Side-chain changes in a minibinder against an SLBB domain-containing protein

The surface covered by the binder was a group of loops on an SLBB domain-containing protein from Verrucomicrobiales. The target sequence may represent one domain of that protein, and the binder was a helical miniprotein of 93 residues.

Target sequence: MVGCSSVEDNFHLGKEKPGNNFLSNQVIETQHVAIIKGQVNYQRGVTFYKTLTLTDAIKRCSGFTEFADLENVQITRGKEILRYDFSEINENKDIILEPNDVVEVPFKNPNFQKNN

Starting binder sequence: SMRALRRLVTNAGETTVELALAKTPKYDEAADHLAEALDKLKKTPNNSIAYRIMEKLATLITKLKRIAKGQAKDPDKESQEIADALKKVRLIQ

Backbone model:
């Protein structure tokens, strides 16, 4: 029906776009992603809005494989490379992931000794 | 020796492909054959080439087990991708 709302902006766009309407004073959370790869059952990007722990990220990847090296989980954060022993993580001491973190779970070779 | 290692990987890869791409796929048996090869590689002297091969085999074993559990979105396509990956594993340097 043309002409019902001719005083407004673009007729159909008023409903589709949150404008500067005072009733739409909503906080829009930014979606973040962390990449989980290596020895997890489903390598994937894990999206989150506020807080993502390493434990939760691994859960969203259906857990570690049986071949995972839990002692040398690597997080690449920008130019930094961080390494963590996941076996020492618990509910009181977990790693908080940041946007664009890349988590790599290495392969565990039982006959290979790694000295960093 | 690298010759023996490559022969082991080649034989395991061919058997795995035959099982995974069979008319009636045998994903569990395919995974078991790759796991056997991985176990044999773990007993060889470690080097960077053997380590990379083992890492790739572990990933492929995991994928085969996931397919066997009915957790693959497209089992036929993923099986073919595994077969292609096994050809590349033979060439790892």
């Amino acid at each position: 029906m043309v002409g019902c709302s001719s005083v407004e902006d673009n007729f159909h766009l008023g409903k589709e776009k949150p404008g500067n309407n005072f009733l739409s004073n909503q906080v829009i959370e930014t979606q973040h992603v962390a990449i989980i790869k290596g020895q997890v059952n489903y390598q994937r990007g894990v999206t989150f809005y506020k807080t993502l722990t390493l434990t939760d990220a691994i859960k969203r990847c259906s857990g570690f494989t049986e071949f995972a090296d839990l002692e040398n989980v690597q997080i690449t954060r920008g130019k930094e490379i961080l390494r963590y022993d996941f076996s020492e993580i618990n509910e009181n001491k977990d790693i908080i992931l940041e946007p664009n973190d890349v988590v790599e779970v290495p392969f565990k070779n039982p006959n290979f000794q790694k000295n960093n | 020796s690298m010759r023996a290692l490559r022969r082991l990987v080649t034989n395991a890869g061919e058997t795995t492909v035959e099982l995974a791409l069979a008319k009636t796929p045998k994903y569990d048996e395919a995974a078991d054959h790759l796991a056997e090869a991985l176990d044999k590689l773990k007993k060889t002297p470690n080097n960077s080439i053997a380590y990379r091969i083992m890492e790739k085999l572990a990933t492929l074993i995991t994928k085969l087990k996931r397919i066997a559990k009915g957790q693959a979105k497209d089992p036929d396509k993923e099986s073919q991708e595994i077969a292609d990956a096994l050809k590349k594993v033979r060439l790892i340097q």

The site comprised target residues Gly38 to Gln43, Ser62, Phe64 to Phe67, Phe107, Asn109, Asn111 and Phe112, a mixture of aromatic and polar groups. All structures and binding effects described here came from calculation, and none from experiment. Each design carried one change to the binder and was compared with the incumbent, the best design up to that point. The first incumbent was the starting sequence, which could not be placed on the target with confidence.

(1) Lys65Arg, in helix 3, lowered predicted affinity. The change kept the positive charge but replaced an amine with a broader guanidinium group. Neither sequence had a dependable binding pose, so contacts could not explain the difference, and the starting design was kept.

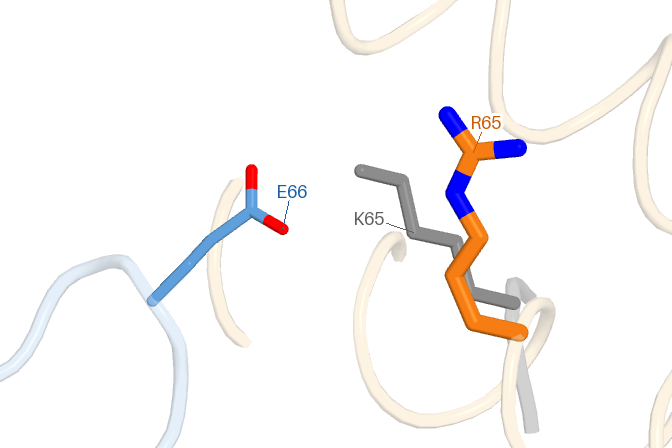
Lys65Arg near target Glu66, with the old side chain in gray, the new one in orange and target residues in blue, as in all close-ups. Each close-up shows one of several predicted models, with close polar atoms joined by dashes; the text goes by what most predictions agree on, which may be fewer bonds.

(2) Thr62Ser, in helix 3, was predicted to be beneficial. A confident pose emerged, in which Ser62 hydrogen-bonded to target Asn41 and rested against target Thr65. Serine retains the hydroxyl of threonine without its methyl group, which may have let the helix sit closer to the loops, although there was no reliable earlier pose for comparison. This design became the incumbent.

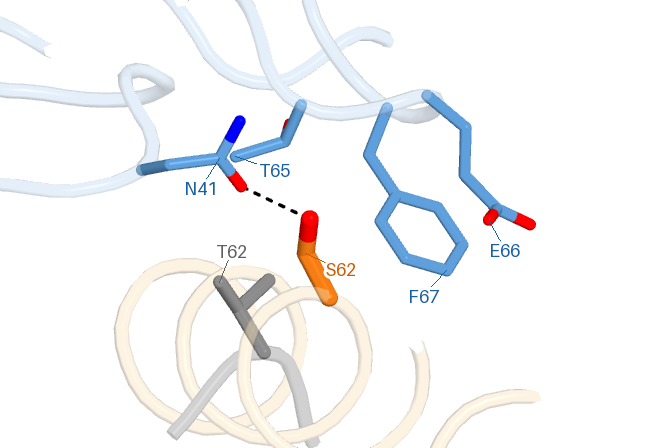
Thr62Ser with target Asn41, Thr65, Glu66 and Phe67.

(3) Glu55Lys, in helix 3, had a strongly negative predicted effect. Glu55 had lain against target Phe107 and hydrogen-bonded through its backbone to target Gln39. It was also close to the like charge of target Glu104, so a charge reversal might have seemed attractive, yet the variant had no reliable pose. The fit of the glutamate, or its charge in the wider surroundings, apparently mattered more than that one repulsion. Glu55 was retained.

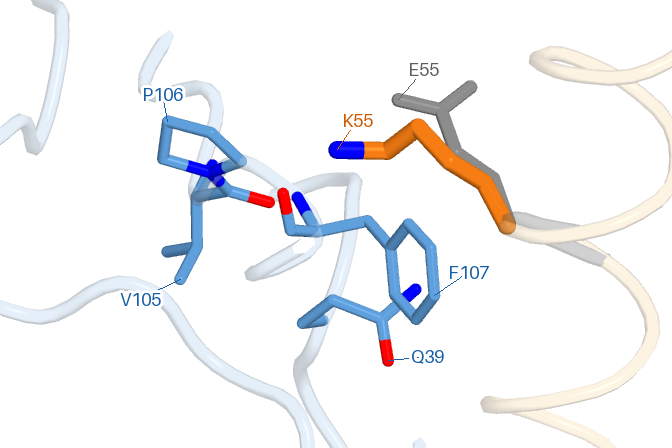
Glu55Lys, overlaid on the earlier design's pose, with target Gln39, Val105, Pro106 and Phe107.

(4) Lys65Arg, now tested alongside Ser62, underperformed in silico. In the incumbent, Lys65 packed against target Glu66 and formed a salt bridge with it, whereas Arg65 made no persistent contact with the target. Since both residues are positive, the pairing probably depended on the reach and shape of lysine as well as its charge. The incumbent stood.

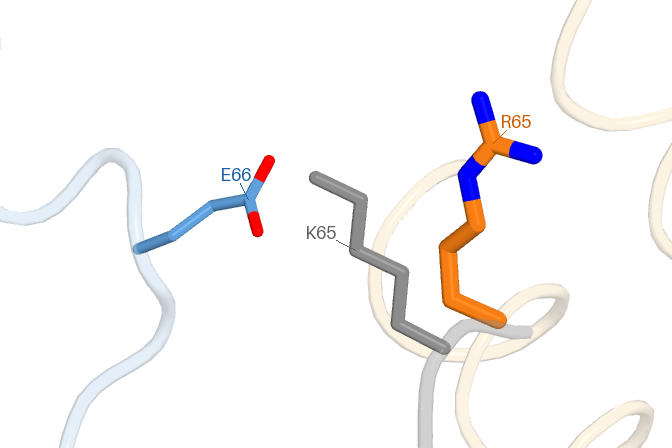
Lys65Arg with target Glu66.

(5) With Ile61Tyr, in helix 3, predicted affinity was much lower. Ile61 had made a hydrophobic contact with the ring of target Phe67, and with tyrosine the complex could no longer be modelled confidently. A long, rigid aromatic side chain was probably too large for a space that suited a compact aliphatic one. The change was discarded.

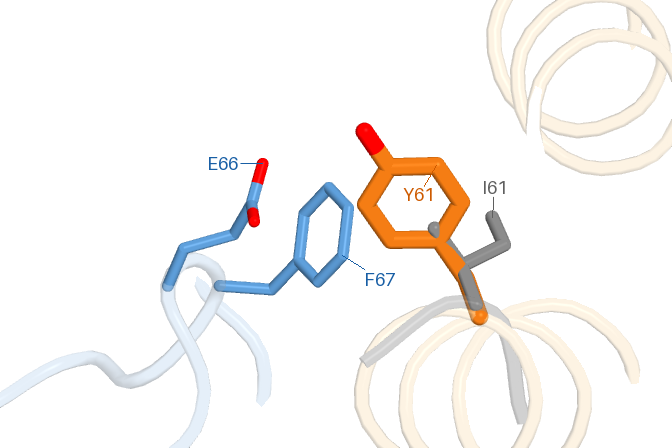
Ile61Tyr, overlaid on the earlier design's pose, with target Glu66 and Phe67.

(6) Asn46Leu, in the loop before helix 3, was predicted to be strongly deleterious. Asn46 had hydrogen-bonded to the backbone of target Asn111 and leaned on target Phe112. Leucine is similar in size but has no polar group, and the variant lacked a trustworthy pose. A wholly hydrophobic side chain may have been ill suited to this loop, and asparagine was kept.

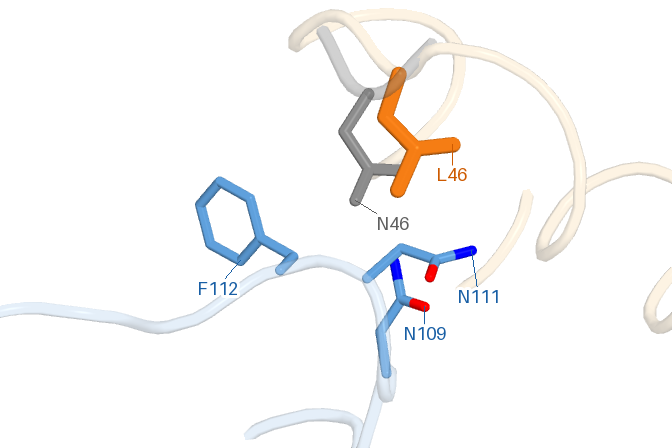
Asn46Leu, overlaid on the earlier design's pose, with target Asn109, Asn111 and Phe112.

(7) Asn46Thr, at the same loop position, was predicted to be about neutral. Thr46 kept neither the bond to target Asn111 nor the contact with target Phe112, and binder Lys65 also stopped packing against target Glu66. The asparagine contacts thus appeared dispensable, so their loss alone could not account for the leucine result. A small polar residue may simply have suited the loop better than leucine did. The incumbent was unchanged.

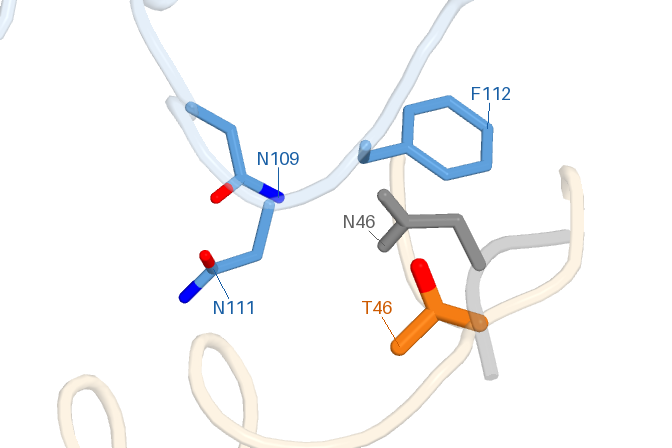
Asn46Thr with target Asn109, Asn111 and Phe112.

(8) Ala58Val, in helix 3, underperformed by a wide margin in silico. The methyl group of Ala58 had sat against both Phe67 and Phe107 of the target, and no confident pose was found with valine. Although hydrophobic, the branched side chain probably needed more room than these rings allowed, and valine is also less favorable in a helix. Alanine stayed.

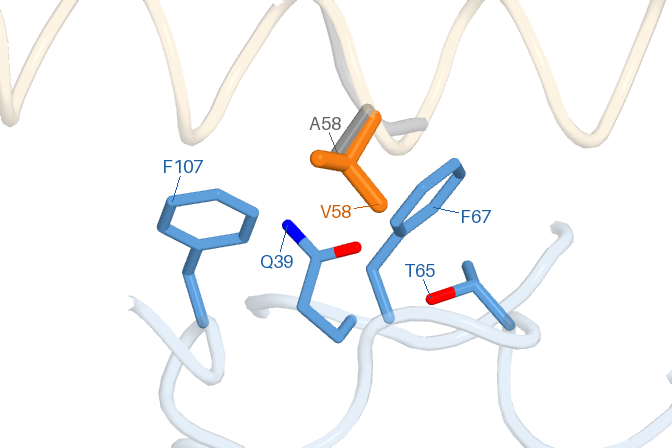
Ala58Val, overlaid on the earlier design's pose, with target Gln39, Thr65, Phe67 and Phe107.

(9) Lys73Glu, in the loop after helix 3, gave much higher predicted affinity. Lys73 had made no lasting target contact. Glu73 formed a salt bridge with target Arg44, packed against target Tyr42 and hydrogen-bonded to that tyrosine through its own backbone. Elsewhere, binder Lys63 gained a hydrogen bond to the backbone of target Asn41, while binder Lys65 lost its packing against target Glu66 but kept the salt bridge. Replacing a positive charge with a negative one near an arginine plausibly drew this loop toward the target. The design became the new incumbent.

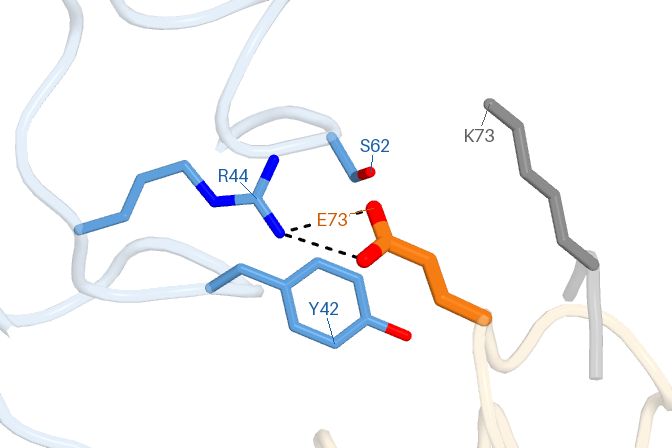
Lys73Glu with target Tyr42, Arg44 and Ser62.

(10) For Glu81Tyr, in helix 4, the predicted effect was large and negative. Glu81 had no stable contact with the target, and Tyr81 only grazed target Met1 and Gln43. Meanwhile binder Glu73 lost its interactions with target Tyr42 and Arg44. The added ring, or the removal of a negative charge, may have disturbed this edge of the interface while offering little in return. The change was not carried forward.

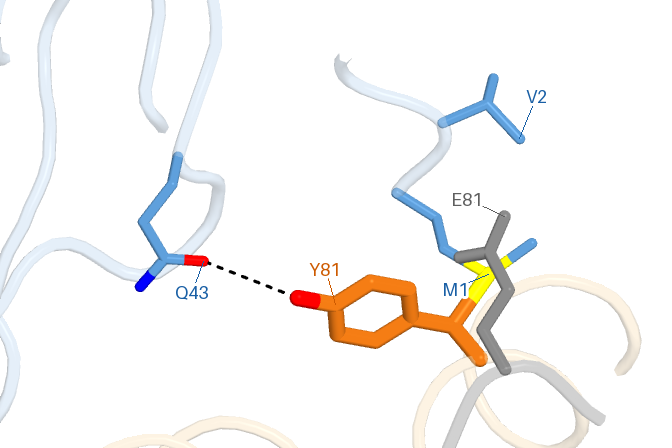
Glu81Tyr with target Met1, Val2 and Gln43.

(11) Lys65Arg, tested with both Ser62 and Glu73 present, sharply reduced predicted affinity. The salt bridge from Lys65 to target Glu66 disappeared, and arginine found no steady partner in its place. Binder Glu73 also disengaged from target Tyr42 and Arg44, suggesting that the disturbance spread beyond the changed residue. Lysine, which had outperformed arginine in silico in every background examined, was retained.

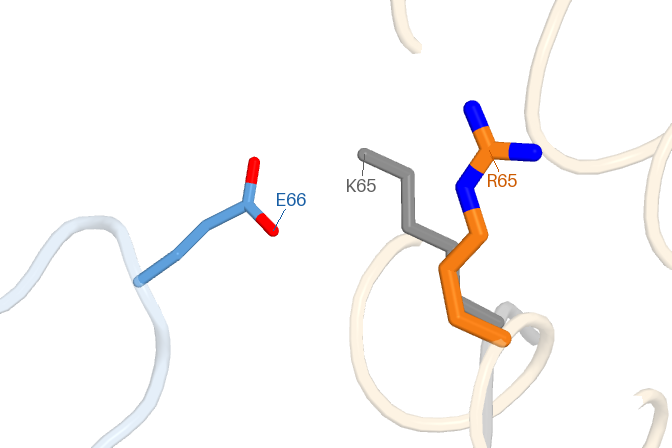
Lys65Arg with target Glu66.

(12) Thr59Asp, in helix 3, was predicted to be highly deleterious. Thr59 had packed against target Gln39, whereas the aspartate variant could not be positioned with confidence. A carboxylate is costly to remove from water unless a partner compensates for it, and aspartate also tends to weaken helices. Either effect could have contributed, and threonine was kept.

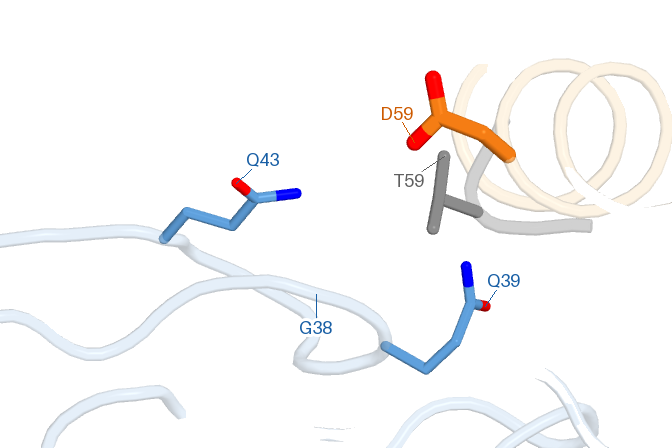
Thr59Asp, overlaid on the earlier design's pose, with target Gly38, Gln39 and Gln43.

(13) Lys63Arg, in helix 3, outperformed the incumbent in silico. Lys63 had hydrogen-bonded to target Gln43 and to the backbone of target Asn41. Arg63 instead packed against target Asn41 and Tyr42, where its flat guanidinium group may have matched the amide and aromatic surfaces. Binder Glu73 lost its contacts with target Tyr42 and Arg44, so the contacts explained the gain only in part. This also showed that losing the Glu73 contacts need not carry a net penalty, weakening that explanation for designs 10 and 11. Arg63 was carried forward.

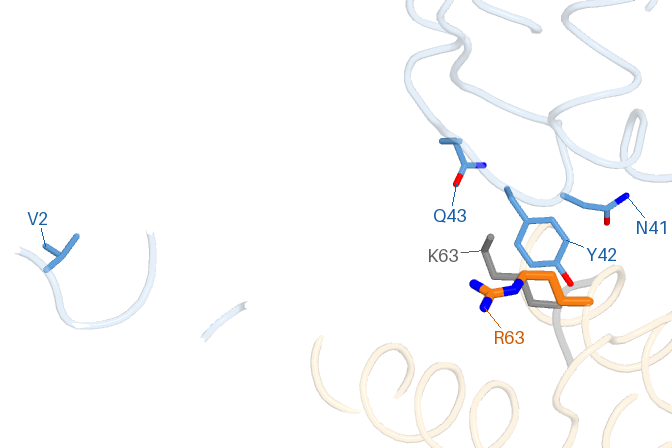
Lys63Arg with target Val2, Asn41, Tyr42 and Gln43.

(14) Tyr51Gln, in helix 3, left predicted affinity essentially unchanged. Tyr51 had hydrogen-bonded to the backbone of target Phe107 and packed against target Phe107, Asn109 and Phe112. Gln51 made only glancing contact with Phe107 and Asn109. The contacts did not explain why so much could be lost at so little cost, but the tyrosine seemed less important than it looked. The incumbent was kept.

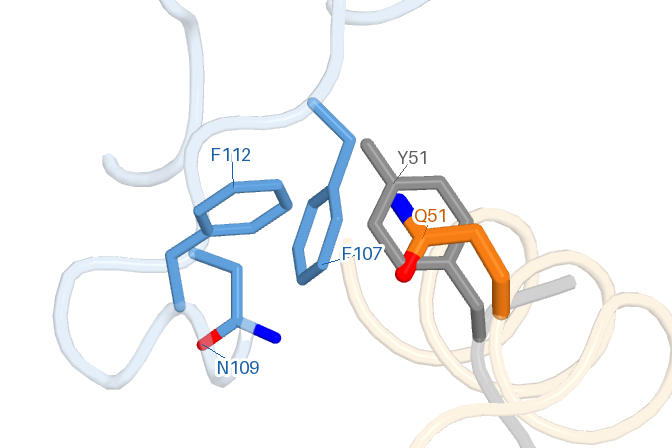
Tyr51Gln with target Phe107, Asn109 and Phe112.

(15) The predicted effect of Tyr51Trp was roughly neutral. Trp51 preserved the packing against target Phe107, Asn109 and Phe112 and extended to target Lys114, but lacked the hydrogen bond to the Phe107 backbone. Together with the glutamine result, this suggested a position that accommodated quite different side chains without rewarding extra surface. Tyr51 remained.

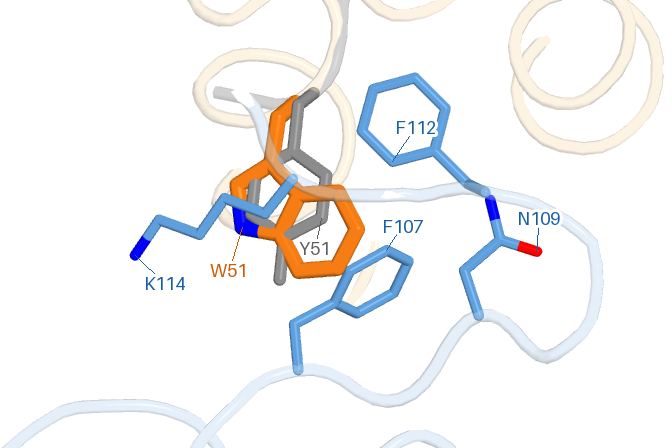
Tyr51Trp with target Phe107, Asn109, Phe112 and Lys114.

(16) Asn47Lys, in the loop before helix 3, was predicted to be deleterious. Neither residue contacted the target consistently, so the interface offered no direct explanation. An effect on loop shape or overall charge was possible, and the change was dropped.

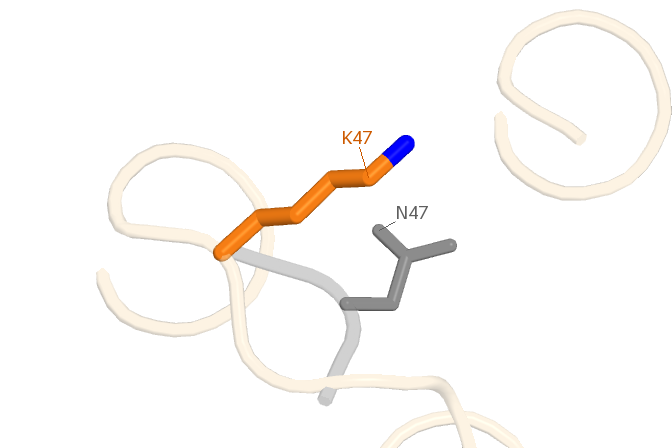
Asn47Lys, with no target residue near enough to be drawn.

(17) Ala58Ser, in helix 3, produced much lower predicted affinity. Ser58 still lay against target Phe67 and Phe107, as alanine had, so the contacts alone did not reveal the cause. Its hydroxyl was probably unfavorable against these nonpolar rings. Taken with the valine result, this implied a need for a side chain that was both very small and nonpolar, and Ala58 was retained.

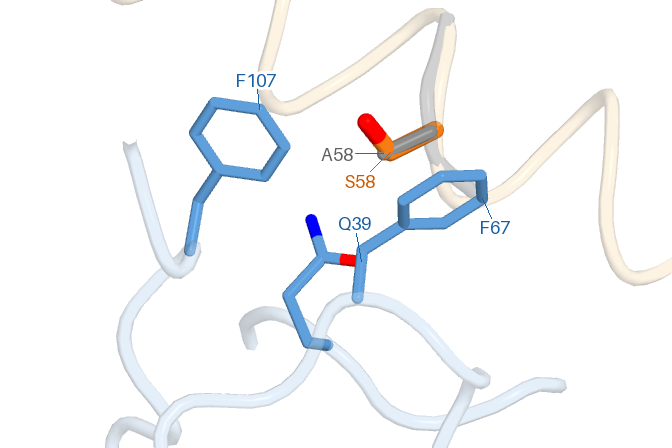
Ala58Ser with target Gln39, Phe67 and Phe107.

The best design overall was design 13, which carried Thr62Ser/Lys63Arg/Lys73Glu. Its predicted affinity was far higher than that of the starting sequence, and its interface was modelled with confidence.

Final binder sequence: SMRALRRLVTNAGETTVELALAKTPKYDEAADHLAEALDKLKKTPNNSIAYRIMEKLATLISRLKRIAKGQAEDPDKESQEIADALKKVRLIQ

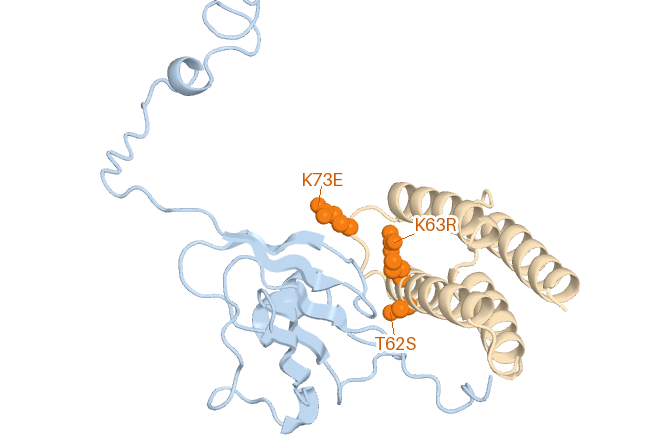
The whole final complex, with the target in pale blue, the binder in pale orange and the side chains that differ from the start as orange spheres.

Overall, the predictions favored a binder that laid helix 3 closely against the target loops, with a nonpolar patch facing target Phe67 and Phe107. Binder Ala58 touched both rings and tolerated neither branching nor a hydroxyl. Ile61 covered Phe67 and was much preferred to tyrosine, while Leu38 and Met54, which were not varied, added packing against Phe67 and Phe107 respectively. Beside target Gln39, the predictions favored Glu55 over lysine and Thr59 over aspartate.

The polar part of the site favored a small hydroxyl side chain at binder position 62, where serine ultimately hydrogen-bonded to target Asn41 and Glu66. The preferred positive residue depended on position: lysine at 65 to pair with target Glu66, but arginine at 63 to lie against target Asn41 and Tyr42. Binder Arg66 and Glu78, also not varied, packed against and hydrogen-bonded to target Tyr42. Glutamate was favored over lysine at binder position 73 when introduced, although its direct contacts did not persist in the final model.

Binder position 51 accepted tyrosine, tryptophan or glutamine, and position 46 accepted asparagine or threonine. The predictions argued against leucine at 46, lysine at 47 and tyrosine at 81, and especially against crowding the target's phenylalanines with larger side chains at 58 or 61.